# Designing a minibinder against a Penicillium DUF7907 protein

A phenylalanine on a surface loop marked the site, its aromatic ring lying near a run of small residues, mostly glycine and alanine. The target was a DUF7907 domain-containing protein from Penicillium, possibly a single domain of it, and the binder was an 80-residue, three-helix miniprotein. All structures and binding effects described here were computed, and none was measured.

Target sequence: MKLLASLALLAASTLATPVAPRAPTKEFKLKTTDSTISEFNNLYLYSYHTGAGLSDGVFSSNATAAPKFSLNGTTAYADLGTSFLWGVEVNGDTNYAAWEPVTINAGQGEAEFAIQDGNFVYSEEQGFAGWLVCPWYHNAPQLFALIKYYDPVIPSSCSKVTLKAVY

Starting binder: QEEEEDEETRQQEIIARLLKEQKALRRQLQEQQRRALANGTEMTEAEMQEMMKKQYQKLLEQLGAEERAIFMELMNPPPQ

The predicted pose of the binder on its target:
Amino acid sequence: MKLLASLALLAASTLATPVAPRAPTKEFKLKTTDSTISEFNNLYLYSYHTGAGLSDGVFSSNATAAPKFSLNGTTAYADLGTSFLWGVEVNGDTNYAAWEPVTINAGQGEAEFAIQDGNFVYSEEQGFAGWLVCPWYHNAPQLFALIKYYDPVIPSSCSKVTLKAVY
Amino acid sequence: QEEEEDEETRQQEIIARLLKEQKALRRQLQEQQRRALANGTEMTEAEMQEMMKKQYQKLLEQLGAEERAIFMELMNPPPQ
Repeated sequence: MKLLASLALLAASTLATPVAPRAPTKEFKLKTTDSTISEFNNLYLYSYHTGAGLSDGVFSSNATAAPKFSLNGTTAYADLGTSFLWGVEVNGDTNYAAWEPVTINAGQGEAEFAIQDGNFVYSEEQGFAGWLVCPWYHNAPQLFALIKYYDPVIPSSCSKVTLKAVY
Repeated sequence: QEEEEDEETRQQEIIARLLKEQKALRRQLQEQQRRALANGTEMTEAEMQEMMKKQYQKLLEQLGAEERAIFMELMNPPPQ
């Protein structure tokens, strides 16, 4: 058995015959902007493989090799060139954590992502306070989501960023 | 037909379970790194990779044949 990821990746399905307008959303890369740490600007989101069907969201300056992402409704996917779906998730299994790692894992992604004003955003019940980039153990900066409810305090080595969708 | 749907559901359940087991291990490591960053004592990538490798080997030893086959397929890194 295998995941039938190709069906979920076809967000522009024409099966919705009565629906004339379709989102202009196509595949896009995700690029950092608005960091107060200059080294954390103009980086692209990548998948760093960490285990069986697991990857972390990390950053690299290489725009050409960066994977493309897409939205199917509010679920975001990375096209990593495999037969699996690779869904974007905010992994909030930590107890009351103010910032949670962003992962790109095999299987169905979690809902609550969108493009707003050209920027990739997340929402959830406890509130989204922005994206965070930190130096991390993958020898690359890593992506986290800030959870507004916990009033996050950010280490000086980290910076908030905006993730711009680049088509 | 019913067997195909049951098999697909079973594989998806196995994948979800394998991810859950690995996520728990990774959560502990990421909490350690968050504390280290706050204290200025960062773990290196090599240290984190070695810890993950040990936990991965322990998990693999505990899997049945079907789970192991799916696990090994998922271990293939995506093509670049």

At the start, binder helix 1 lay against the target's Ala52, Gly53 and Leu54. Helix 3 met the same stretch and the phenylalanine, Phe84, while a proline-rich tail reached the target's His49 and Trp86. Each trial mutated the working design, meaning the best binder so far, and was compared with it.

## Helices 1 and 3 around the target's Ala52

Trial 1 changed Arg26 to Ser, and for this variant we'd expect binding on par with the working design's. The helix 1 arginine had only grazed the target's Thr50, Leu54 and Asp56, and serine made no lasting contact. New hydrogen bonds elsewhere, including those from binder Gln30 to target Asp56 and Trp136, brought no net gain, and the mutation was dropped.

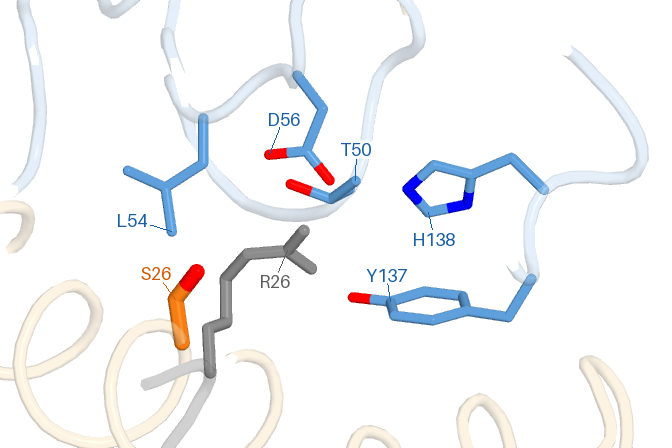
Arg26 to Ser near target Thr50, Leu54 and Asp56, with the old side chain gray, the new one orange and the target's residues blue. In every panel, a dashed line is a polar contact in that particular model; the text counts only contacts that most of the models share.

Trial 2 modeled Leu74 to Met in helix 3, and it appeared to enhance binding greatly. Leucine had packed against the target's Ala52, Gly53 and Phe84, with a backbone-to-backbone hydrogen bond to Gly53. Methionine kept all of this and also reached target Ala106, probably because its unbranched chain is longer and more flexible. The pose shifted too: binder Gln11 and Tyr56 gained hydrogen bonds to target Ser83 and the Ala52 backbone, while binder Gln22 lost its own bond to that backbone. Met74 joined the working design.

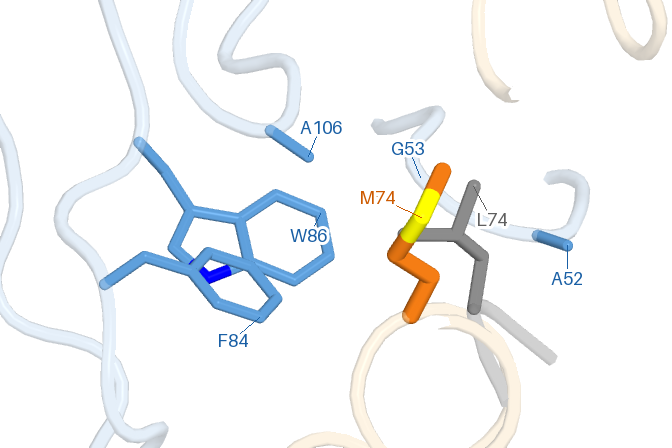
Leu74 to Met among target Ala52, Gly53, Phe84, Trp86 and Ala106.

Carrying Gln22 to Met, the binder of trial 3 formed a predicted interaction stronger than the working design's. Glutamine in helix 1 had rested on the target's Ala52 and Leu54, whereas methionine touched only Ala52, so added contacts did not explain the gain. Possibly a nonpolar side chain suited this patch better than an amide that had lost its hydrogen bond to the target. Met22 was carried forward.

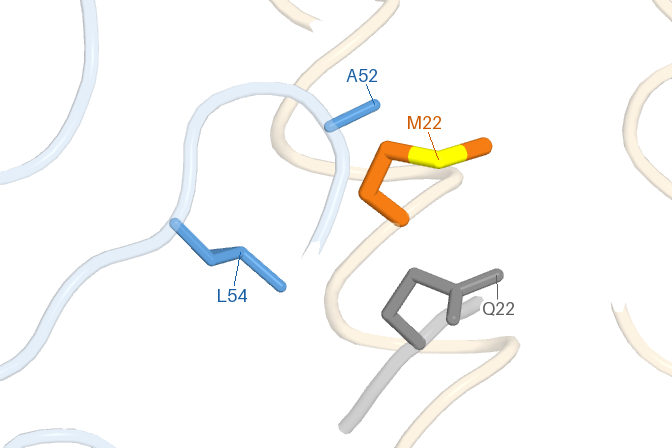
Gln22 to Met beside target Ala52 and Leu54.

Trial 4 combined Leu19 to Ile, Arg26 to Asn and Met52 to Gln, which together tended to leave predicted binding alone. In a shifted pose, Ile19 kept the target's Gly53 but traded Leu54 and Asn105 for Ala106, which binder Met74 no longer reached. Asn26 only brushed target Leu54, where arginine had packed. In helix 2, Gln52 skimmed target Thr50 and Gly51, where methionine had made no stable contact. The set was not kept.

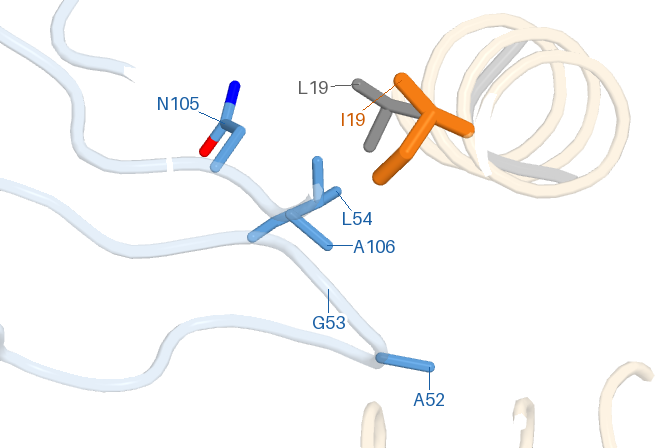
Leu19 to Ile near target Gly53, Leu54, Asn105 and Ala106.

## The Phe84 patch and the binder's N-terminus

For the trial 5 variant, with Ile15 to Gln, Met72 to Ile and Pro78 to Asn, we'd expect much weaker binding than the working design's. It could not be placed on the target with confidence, so its contacts were unknown. Previously, Ile15 had packed on the target's Phe84 and Ala106, Pro78 had touched target Gly81, and Met72 had made no regular contact. A polar amide on a hydrophobic patch was a plausible cause, but no mutation could be singled out, and all were discarded.

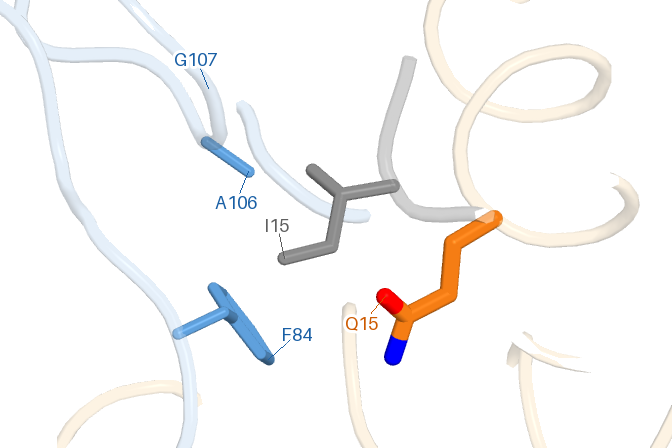
Ile15 to Gln, with target Phe84, Ala106 and Gly107.

Trial 6 modeled Ile15 to Val alone, and it appeared to leave binding unaffected. Although the pose moved, valine still packed against the target's Phe84 and Ala106, suggesting that a slightly smaller branched hydrocarbon could cover the patch. Ile15 stayed.

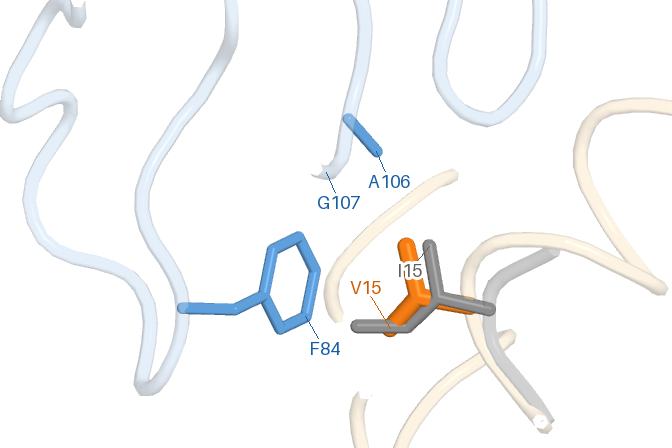
Ile15 to Val beside target Phe84, Ala106 and Gly107, with the old binder laid onto the new pose.

With Glu4 to Arg in trial 7, the binder's predicted interaction matched that of the working design. The pose shifted, but neither side chain held a contact with the target, so reversing the charge at the start of helix 1 probably had little to act on. Glu4 was retained.

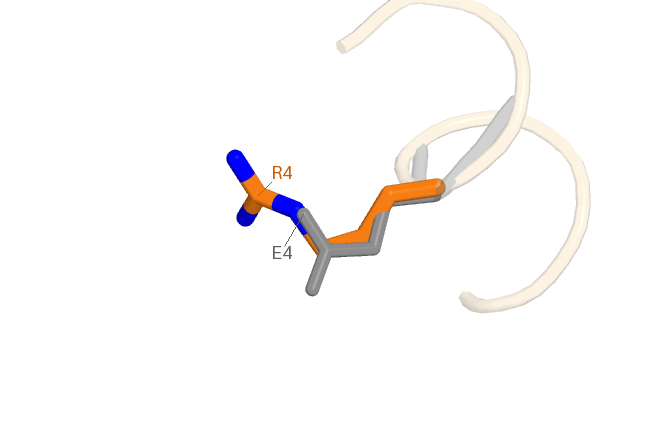
Glu4 to Arg, with the old binder laid onto the new pose and no target residue close enough to draw.

## The end of helix 3 and the tail

Trial 8 took Met75 to Gly, which tended to worsen predicted binding sharply. Methionine had packed on the target's Ala52 while its backbone formed a hydrogen bond to target His49. Glycine kept the bond but lost the packing, and the pose moved. The missing side chain likely mattered, and glycine may also have loosened the helix end. The mutation was rejected.

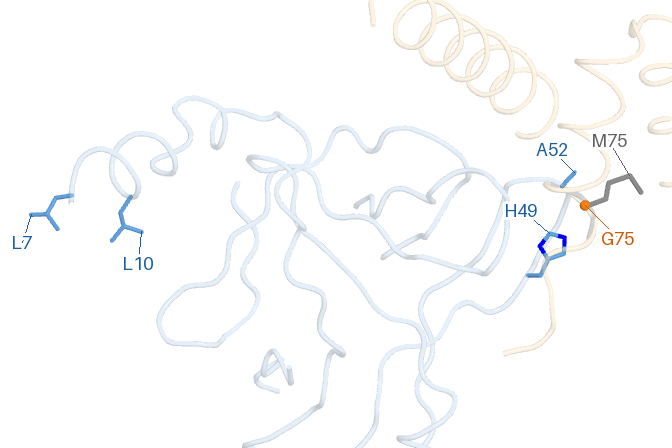
Met75 to Gly, with target Leu7, Leu10, His49 and Ala52.

For the Met74 to Ile variant of trial 9, we'd expect binding far weaker than the working design's. No reliable pose emerged to replace the one in which methionine spanned the target's Ala52, Gly53, Phe84 and Ala106. Since leucine had supported a pose here, shape probably mattered beyond hydrophobicity. Isoleucine branches right next to the backbone and may have crowded the close approach to Gly53. Met74 remained.

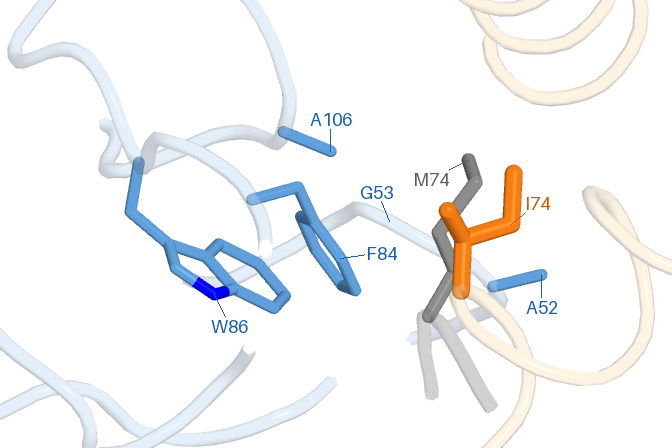
Met74 to Ile, with target Ala52, Gly53, Phe84, Trp86 and Ala106.

Trial 10 modeled Ile15 to Val, Met75 to Leu and Pro78 to Gly, and the combination appeared to leave binding unchanged. Val15 again covered the target's Phe84 and Ala106. Leu75 preserved both the backbone bond to target His49 and the packing on target Ala52 that glycine had lost. Gly78 gave up proline's contact with target Gly81 and merely brushed Leu80, so that contact seemed dispensable. The working design stood.

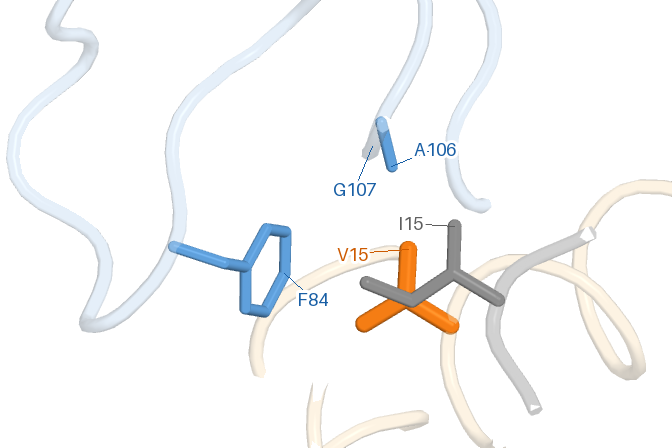
Ile15 to Val against target Phe84, Ala106 and Gly107.

Carrying Tyr56 to Trp, Met72 to Val and Pro77 to Leu, the binder of trial 11 formed a much weaker predicted interaction than the working design. Tyrosine in helix 2 had packed on the target's Ala52 and hydrogen-bonded to its backbone, and the bulkier tryptophan did neither. Position 72 stayed out of contact. Leu77 kept proline's contacts with target His49 and Trp86 and added Leu80, yet binder Met75 lost its backbone bond to His49. The lost hydrogen bonds may explain the drop, though the mutations could not be separated. None was kept.

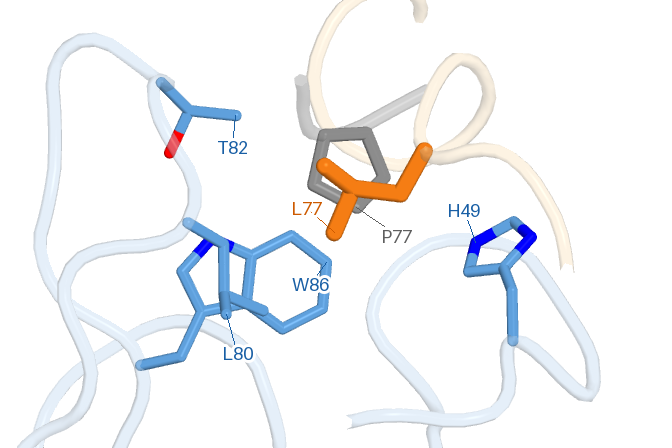
Pro77 to Leu near target His49, Leu80, Thr82 and Trp86, with the old binder laid onto the new pose.

## Along helix 1 and its neighbors

Trial 12 turned Glu4 to Trp, which tended to leave predicted binding where it was. The pose shifted, but the large ring found no stable partner on the target, just as glutamate and arginine had not. It was set aside.

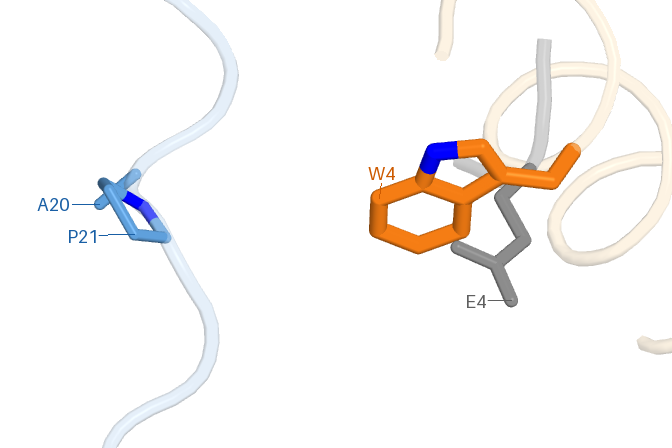
Glu4 to Trp near target Ala20 and Pro21.

For trial 13, with Ile15 to Val, Leu19 to Met and Glu73 to Asn, we'd expect weaker binding than the working design's. Val15 held the same contacts as isoleucine, and Met19 added the target's Ala106 to Gly53, Leu54 and Asn105. In helix 3, Glu73 had packed on target Thr82, Ser83 and Phe84 and hydrogen-bonded to Ser83 and its backbone. The shorter, neutral asparagine kept only Phe84, a ring that binder Ile70 now touched and Gln11 left. Losing the Ser83 bonds was the likeliest cause, although Asn73 was never tried alone. The set was dropped.

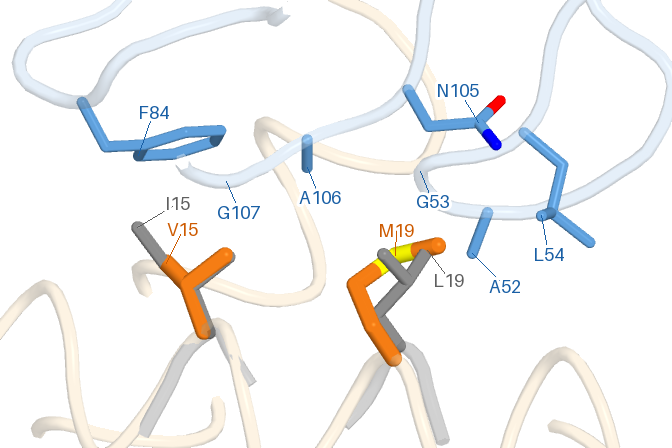
Leu19 to Met and Ile15 to Val near target Gly53, Leu54, Phe84, Asn105 and Ala106, with the old binder laid onto the new pose.

Trial 14 modeled Leu29 to Val, and it appeared to have no real effect on binding. Neither side chain engaged the target consistently, so shortening this helix 1 residue presumably cost the interface nothing. Leu29 stayed.

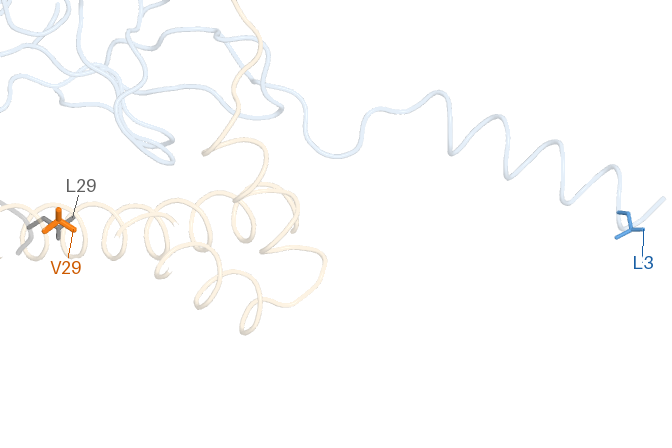
Leu29 to Val near target Leu3.

## Helix 2 and the target's backbone

With Leu37 to Ser, Met52 to Gln and Tyr56 to Glu, the binder of trial 15 formed a predicted interaction stronger than the working design's. Position 37, in helix 1, was out of contact before and after. Gln52 made a hydrogen bond to the backbone of the target's Thr50, which methionine had not. Glu56 preserved tyrosine's packing on target Ala52 and its bond to that backbone. The new bond may have helped, but Gln52 had not formed it in trial 4, so the credit belonged to the combination. All three mutations were kept.

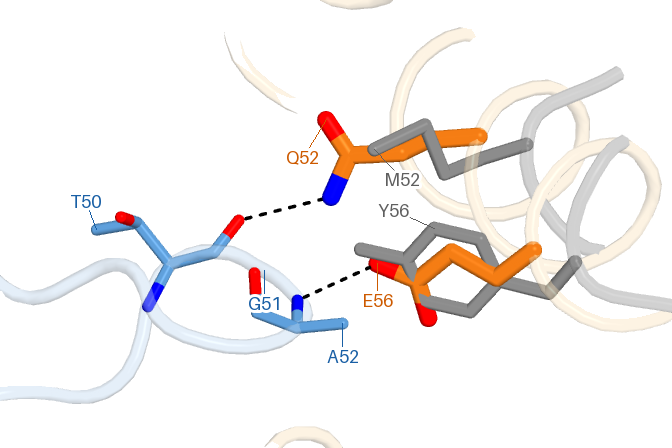
Tyr56 to Glu and Met52 to Gln beside target Thr50, Gly51 and Ala52, with the old binder laid onto the new pose.

## What the target favored

The best design overall came from trial 15 and carried Met22, Ser37, Gln52, Glu56 and Met74. Its interface was modeled with confidence, and its predicted binding was far stronger than the starting binder's.

Final binder: QEEEEDEETRQQEIIARLLKEMKALRRQLQEQQRRASANGTEMTEAEMQEMQKKQEQKLLEQLGAEERAIFMEMMNPPPQ

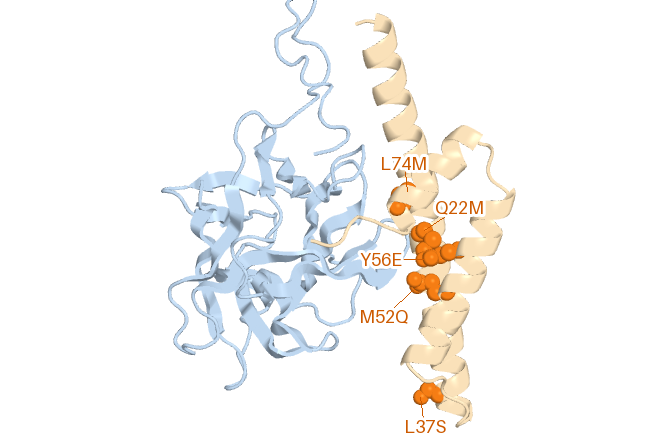
The whole final complex, with the target pale blue, the binder pale orange and the side chains that differ from the start shown as orange spheres.

The predictions favored nonpolar cover over the target's Ala52, Gly53, Leu54, Phe84 and Ala106. Binder position 74 was central, and flexible methionine suited it best of the residues tried. Around it, the models favored methionine at 22 and accepted isoleucine or valine at 15 and methionine or leucine at 75, with Leu19 lying on target Gly53 and Leu54.

Polar contacts framed this core. Binder Gln52 and Glu56 bonded to the target's backbone at Thr50 and Ala52, Gln11 and Glu73 bonded to target Ser83, and Lys23 formed a salt bridge with target Glu89. The binder's own backbone, at 74 and 75, bonded to target Gly53 and His49. Substitutions at binder positions 4, 26 and 29 made little predicted difference.

The predictions argued most clearly against isoleucine at 74 and glycine at 75. Less certainly, because these came only in combinations, they also argued against glutamine at 15, tryptophan at 56 and asparagine at 73.